The target is a DUF3349 domain-containing protein from Streptomyces, possibly just one domain of it.

Target sequence: MVQQLRLVFPSGMDESDDDYLPLLVILDPLLSDEHLGVVVEAAFGIDRHLVRNQAAAALSVKAPAPEAVERLHTRMTACGWSIVDDE

Starting minibinder sequence: SIIAEKAKIFRKKVREIIEKAVKEGKLKIEPEDVEVLVDIHEEAFIKYLEEGLSEKEFYKFINEETAEYNVKIDPEQLQPVMISAWSVAEKLN

Structure prediction before any mutation:
Amino acid sequence: MVQQLRLVFPSGMDESDDDYLPLLVILDPLLSDEHLGVVVEAAFGIDRHLVRNQAAAALSVKAPAPEAVERLHTRMTACGWSIVDDE
Amino acid sequence: SIIAEKAKIFRKKVREIIEKAVKEGKLKIEPEDVEVLVDIHEEAFIKYLEEGLSEKEFYKFINEETAEYNVKIDPEQLQPVMISAWSVAEKLN
């Protein structure tokens, strides 16, 4: 998964990116809470506890627009993103 | 009970975290809401001990309760408070 994220975001990503919270919404159903933090930290260098907190916010008080999530998911699929349970 | 004793310790430490953040100007909150925020964190801790919340679920519960009780707070200012509170909660478990 880390390698796939780097292919979608070849210049990296940080917390200020408009796609950051939408990405956490997309990844949430795919990864355990622990793995979500570890994977995003490995891919982009964002502290895993901060990632877990920001994911909680993205699912509650800072939910991104559904259209932003859908646009990112479409772009990721176009980049060859695929869901593999055992990666 | 063990839960009641741990909750007392947790509540004290979280109050110190919140009061320090307010004093340093890092958390802007109405004075009457400070105790509400402390109550919410204690509730999250008890739920964590009783139900085994993950770190993300602990944060999500606090976010949802602050919204439910109309605590006027910037989510970004609450973020470091919750992360510090999680560290305390994890150590007490």
């Amino acid at each position: 998964m880390v390698q796939q994220l780097r292919l979608v975001f070849p210049s990296g990503m940080d917390e200020s990116d408009d796609d950051y919270l939408p990405l956490l919404v997309i990844l949430d159903p795919l990864l355990s809470d622990e793995h979500l933090g570890v994977v995003v930290e490995a891919a982009f260098g964002i502290d895993r506890h901060l990632v877990r907190n920001q994911a909680a916010a993205a699912l509650s008080v800072k939910a991104p627009a559904p259209e932003a999530v859908e646009r990112l998911h479409t772009r990721m699929t176009a980049c060859g993103w695929s869901i593999v349970d055992d990666e | 009970s063990i839960i009641a004793e741990k909750a007392k310790i947790f509540r004290k430490k979280v109050r110190e975290i919140i009061e320090k953040a307010v004093k340093e100007g890092k958390l802007k909150i109405e004075p009457e809401d400070v105790e509400v925020l402390v109550d919410i964190h204690e509730e999250a801790f008890i739920k964590y001990l009783e139900e085994g919340l993950s770190e993300k679920e602990f944060y999500k519960f606090i976010n949802e309760e602050t919204a439910e009780y109309n605590v006027k707070i910037d989510p970004e200012q609450l973020q470091p408070v919750m992360i510090s509170a999680w560290s305390v909660a994890e150590k007490l478990n």

All structures and binding effects described here come from predicted complexes, not from measurements.

What does K13E do in the binder's first helix? The swap is expected to hurt binding badly, and the mutant cannot be placed reliably on the target. Lys13 has no lasting contact with the target, so the contacts do not explain the loss. The starting design remains the template, the design to which each new mutant is compared.

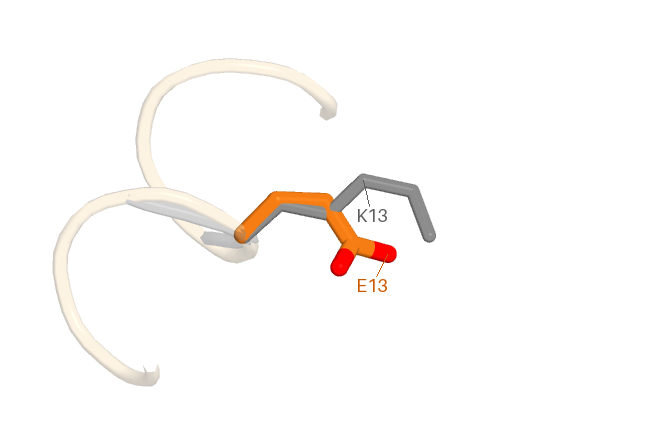
K13E laid onto the template's pose, with the old side chain gray and the new one orange; target residues, blue in close-ups, are too distant to appear. Dashes in these pictures mark polar contacts in a single prediction; the text goes by what most predictions agree on, which may be fewer bonds.

How does I83V, in the binder's fourth helix, fare? It is expected to hurt a great deal. Ile83 rests against the target's His49, Leu50 and Asn53, whereas the valine mutant has no dependable bound position. Valine is just one carbon smaller, which suggests that this patch needs isoleucine's full reach.

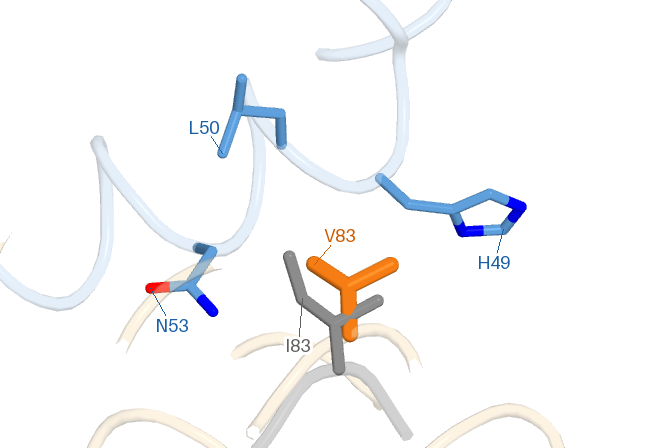
I83V beside the target's His49, Leu50 and Asn53.

What happens with Y59R in the binder's third helix? A large loss of binding is predicted. Tyr59 lies against the target's Arg52 and Asn53, and with arginine in its place the binding mode becomes uncertain. The swap probably removes a useful flat surface while putting a positive charge beside the positive Arg52.

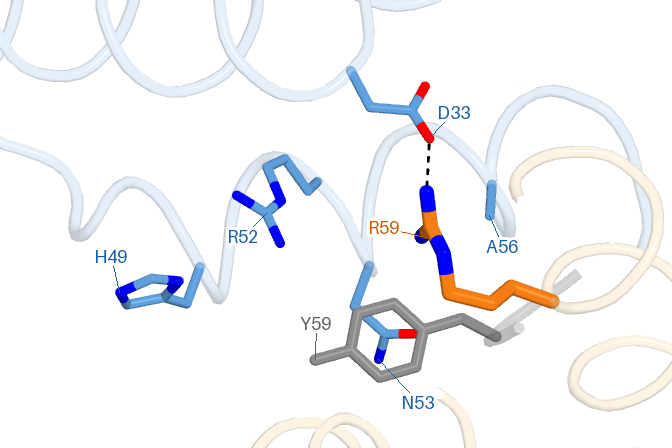
Y59R with the target's Asp33, His49, Arg52, Asn53 and Ala56.

What about E57Q, in the same helix? This swap is expected to help. Glu57 holds a negative charge near the target's negative Asp33, while glutamine, similar in size but neutral, only brushes it. Relief of that repulsion is the likely benefit, even though the binder's Lys56 loses contact with the target's Leu59. The mutant becomes the template.

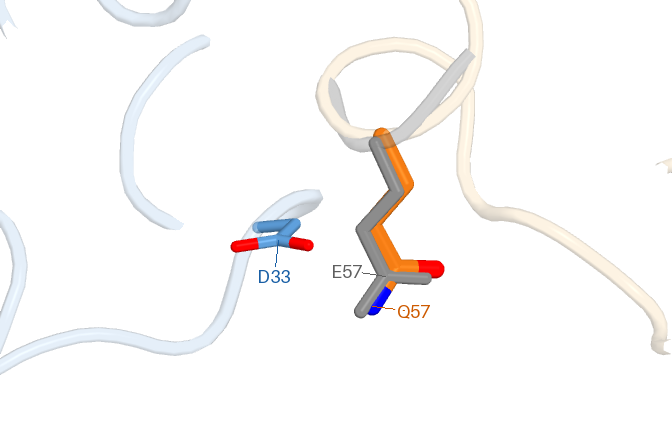
E57Q next to the target's Asp33.

What comes of combining S54D, E55T, Y59D and N63D? Together they are expected to hurt severely, and no trustworthy complex emerges. In the template, the binder's loop residue Ser54 hydrogen-bonds to the target's Asp33. Along the binder's third helix, Glu55 engages the target's His49 and Arg52, Tyr59 covers Arg52 and Asn53, and Asn63 leans on Val61. Aspartate at binder position 54 could repel Asp33, and the swaps at 55 and 59 shorten contacting side chains, but the blame cannot be divided.

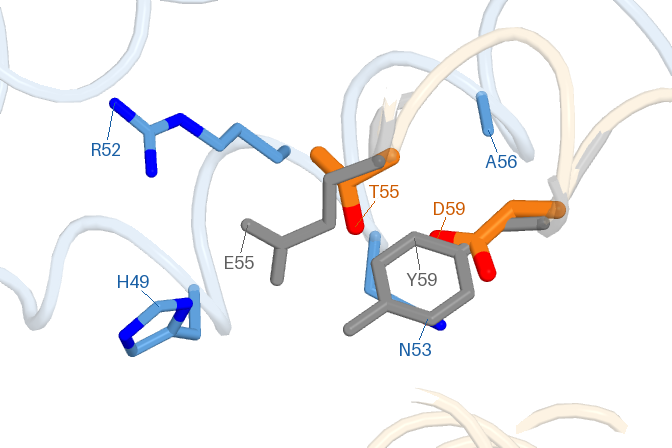
E55T and Y59D laid onto the template's pose, with the target's His49, Arg52, Asn53 and Ala56.

How does the binder respond to S54P, K56Q, N63M and Q79D together? Predicted binding falls sharply, with no settled docking arrangement. Proline lacks the hydroxyl of Ser54, and glutamine lacks the charge with which the binder's Lys56 forms salt bridges to the target's Asp28 and Asp33. The other swaps alter Asn63, which meets the target's Val61, and Gln79, which lies against the target's Leu50 and Asn53. Any of them could contribute.

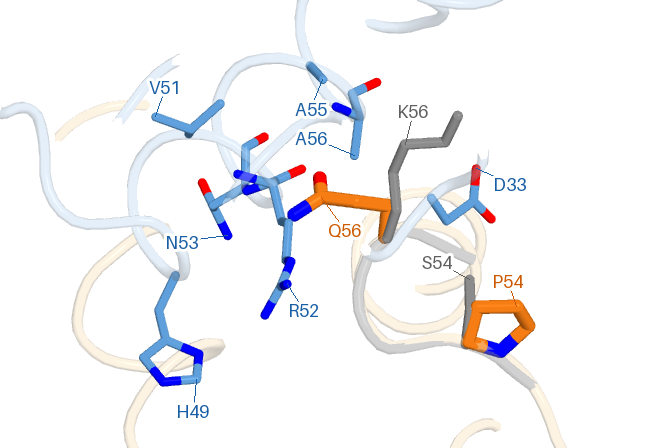
K56Q and S54P laid onto the template's pose, near target residues including Asp33, Arg52, Ala55 and Ala56.

What is the effect of E64D, further along the binder's third helix? It is expected to hurt greatly. Glu64 only grazes the target's Ser60, yet the shorter acid leaves the complex poorly defined. So faint a contact does not account for this, although aspartate's lower tendency to form helices might play a part.

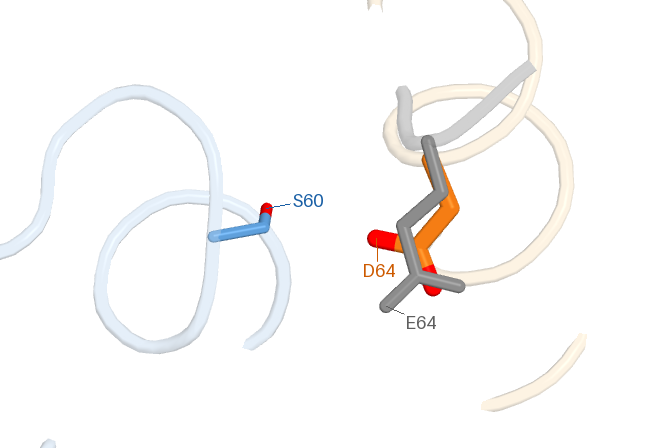
E64D near the target's Ser60.

And E64I at the same position? Again, a large drop in binding is predicted. Isoleucine skims the target's Ser60 as glutamate does, while the binder's Lys60 loses its contact with the target's Leu59. Both replacements suit a helix less well than glutamate, so a shared effect on the backbone is possible, but the contacts give no clear answer.

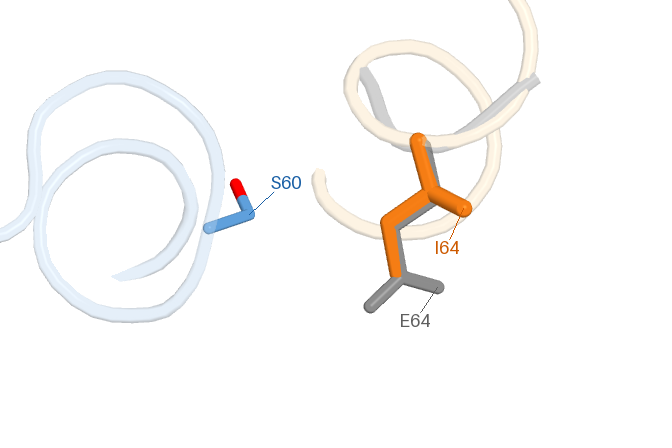
E64I near the target's Ser60.

What does K56Y do near the start of the binder's third helix? The swap is expected to hurt considerably. Tyrosine still lies against the target's Asp33, Ala55 and Ala56, and reaches Leu59. However, it gives up lysine's salt bridges to Asp28 and Asp33 and its contact with Arg52. Aromatic bulk is apparently a poor substitute for a positive charge facing these acids.

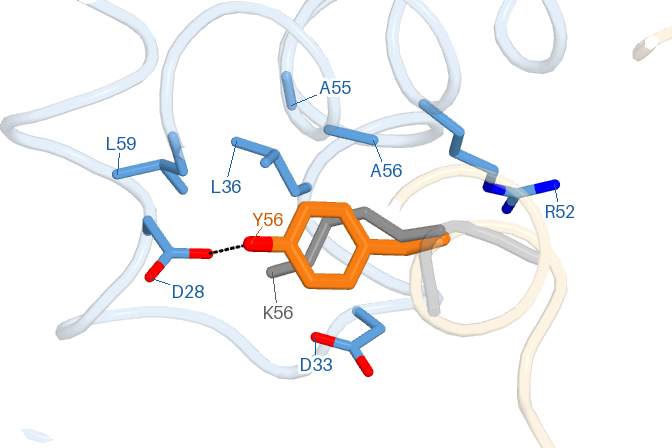
K56Y among the target's Asp28, Asp33, Leu36, Arg52, Ala55, Ala56 and Leu59.

How does M82Q play out in the binder's fourth helix? Here the swap is expected to help. Met82 hardly meets the target's Asn53, but glutamine hydrogen-bonds to it. The binder's Gln79 also gains a hydrogen bond to Asn53, and its Asn63 regains one to the target's Ser60 that the starting design had. Amides can both donate and accept hydrogen bonds, which plausibly makes glutamine a good partner for asparagine. This mutant is the new template.

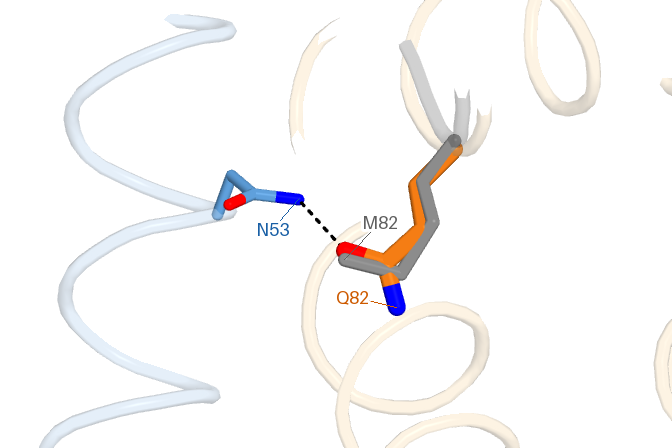
M82Q beside the target's Asn53.

What follows from E55D, Y59F, E64Q and Q82K in one mutant? The set is expected to hurt heavily, and the binder's placement becomes unreliable. Binder residue 55 has less reach toward the target's His49 and Arg52, residue 59 loses its hydroxyl, and residue 64 loses its charge. Lysine also replaces the amide of Gln82 that bonds to the target's Asn53. Several of these swaps look mild, but none can be singled out or cleared.

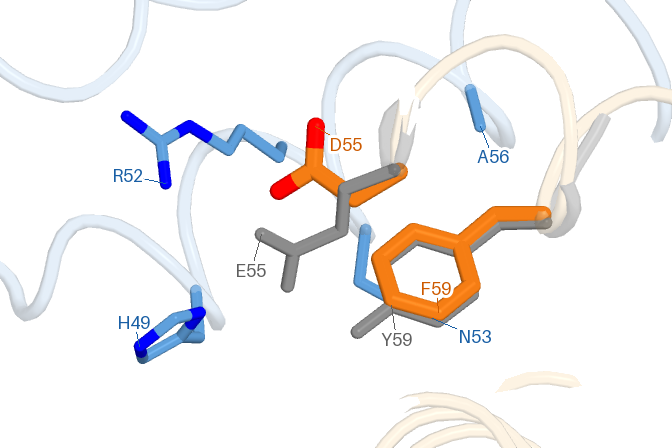
E55D and Y59F laid onto the template's pose, with the target's His49, Arg52, Asn53 and Ala56.

What do K60L, A67V, V71I and S84A do as a group? They are expected to help. The binder's Lys60 rests on the target's Ala56 and Leu59, whereas Leu60 touches these and Ser60 only lightly. Val67, like the alanine before it, just brushes the target's Val61. Binder positions 71, in a loop, and 84, in the fourth helix, have no persistent target contact before or after. The contacts do not explain the gain, and no single swap can claim it. All four pass into the template.

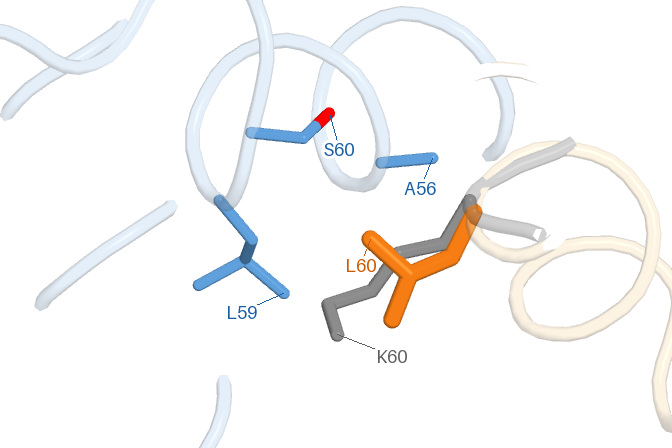
K60L with the target's Ala56, Leu59 and Ser60.

What does V67K do in the binder's third helix? It is expected to make no real difference. Lysine lies more fully against the target's Val61 than valine does, presumably through the hydrocarbon part of its side chain. The added contact brings no predicted gain, so the template keeps Val67.

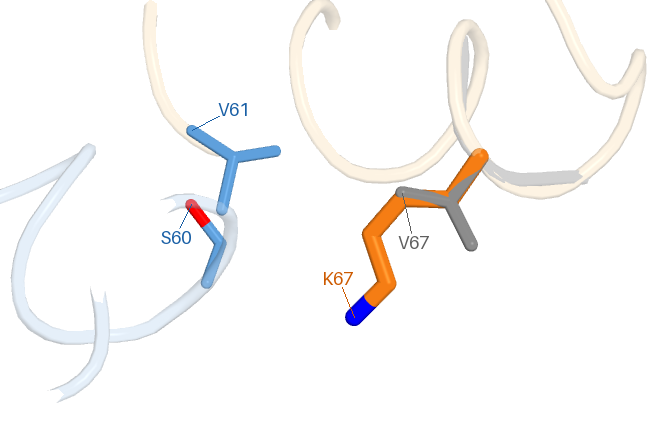
V67K near the target's Ser60 and Val61.

How does E55Q turn out, at the start of that helix? It is expected to hurt substantially. Glu55 hydrogen-bonds to the target's His49, forms a salt bridge with Arg52 and nestles against both. Glutamine hydrogen-bonds to both, but loses the salt bridge and the close fit with His49, while the binder's Ile83 slips off the target's Asn53. The charge therefore seems important. The same chemical change that is favorable beside the target's Asp33 is costly beside its Arg52.

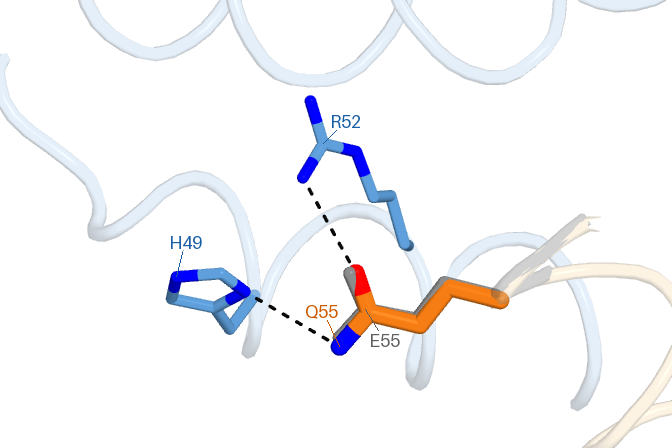
E55Q facing the target's His49 and Arg52.

What is the result of L60A, midway along the same helix? Predicted binding weakens. The binder's Leu60 lightly touches the target's Ala56, Leu59 and Ser60, but alanine reaches only Ala56, and the hydrogen bond from the binder's Asn63 to Ser60 disappears. A longer side chain seems useful here, though this does not show that leucine beats the original lysine.

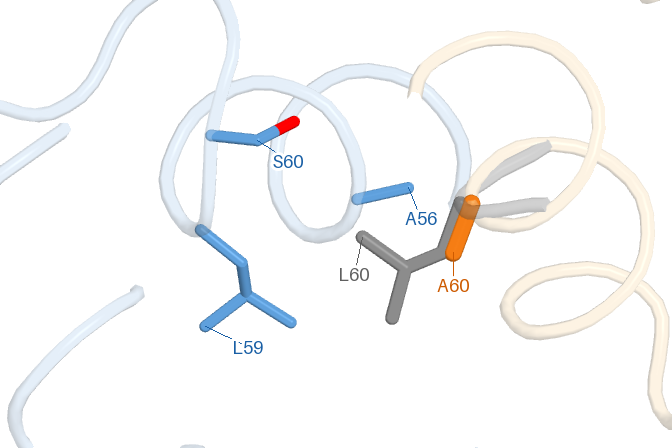
L60A with the target's Ala56, Leu59 and Ser60.

What does V67W do to the binder? This swap is expected to hurt. Valine only skims the target's Val61, while tryptophan presses against both Ser60 and Val61. Since lysine is tolerated here, the broad, rigid ring may simply fit this target loop poorly. Added contact need not mean better predicted binding.

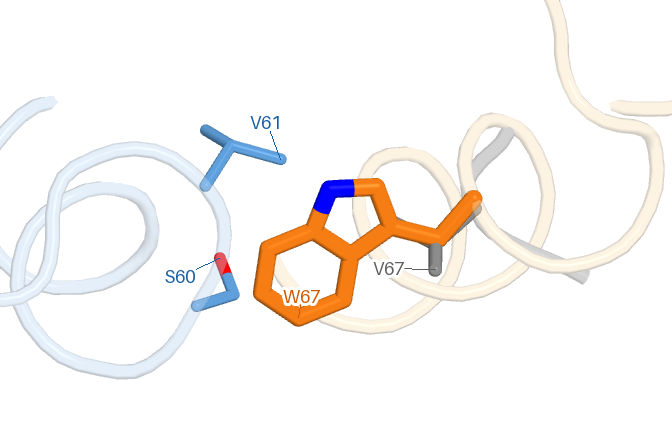
V67W against the target's Ser60 and Val61.

The best design overall carries E57Q, K60L, A67V, V71I, M82Q and S84A. It is predicted to bind far better than the starting design, and its interface is modelled with confidence.

Final sequence: SIIAEKAKIFRKKVREIIEKAVKEGKLKIEPEDVEVLVDIHEEAFIKYLEEGLSEKQFYLFINEETVEYNIKIDPEQLQPVQIAAWSVAEKLN

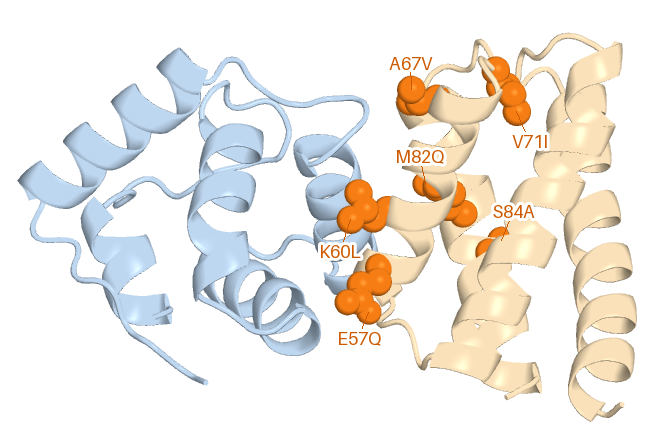
The final complex, with the target pale blue, the binder pale orange and the side chains that differ from the start as orange spheres.

Against this target, the predictions favor a binder whose third and fourth helices match the local charges. Binder position 55 needs an acid, glutamate, for the target's Arg52 and His49. Position 56 needs a positive lysine for the target's Asp28 and Asp33, and position 57 does better with neutral glutamine than with glutamate. Around the target's Asn53, the binder's preferred side chains are an aromatic Tyr59, a hydrogen-bonding Gln82 and a full-length hydrophobic Ile83. Leucine is preferred to alanine at binder position 60.

Other modelled contacts are never tested singly. The binder's Ser54 bonds to the target's Asp33, Asn63 to Ser60 and Gln79 to Asn53, while its Pro75 and Glu76 meet the target's loop, with Glu76 forming a salt bridge to Lys62.

The predictions argue against like charges beside the target's Asp33 or Arg52, against giving up the salt bridges at binder positions 55 and 56, against shortening Ile83, and against tryptophan at position 67. They also favor keeping the binder's Lys13 and Glu64, although neither makes much contact with the target.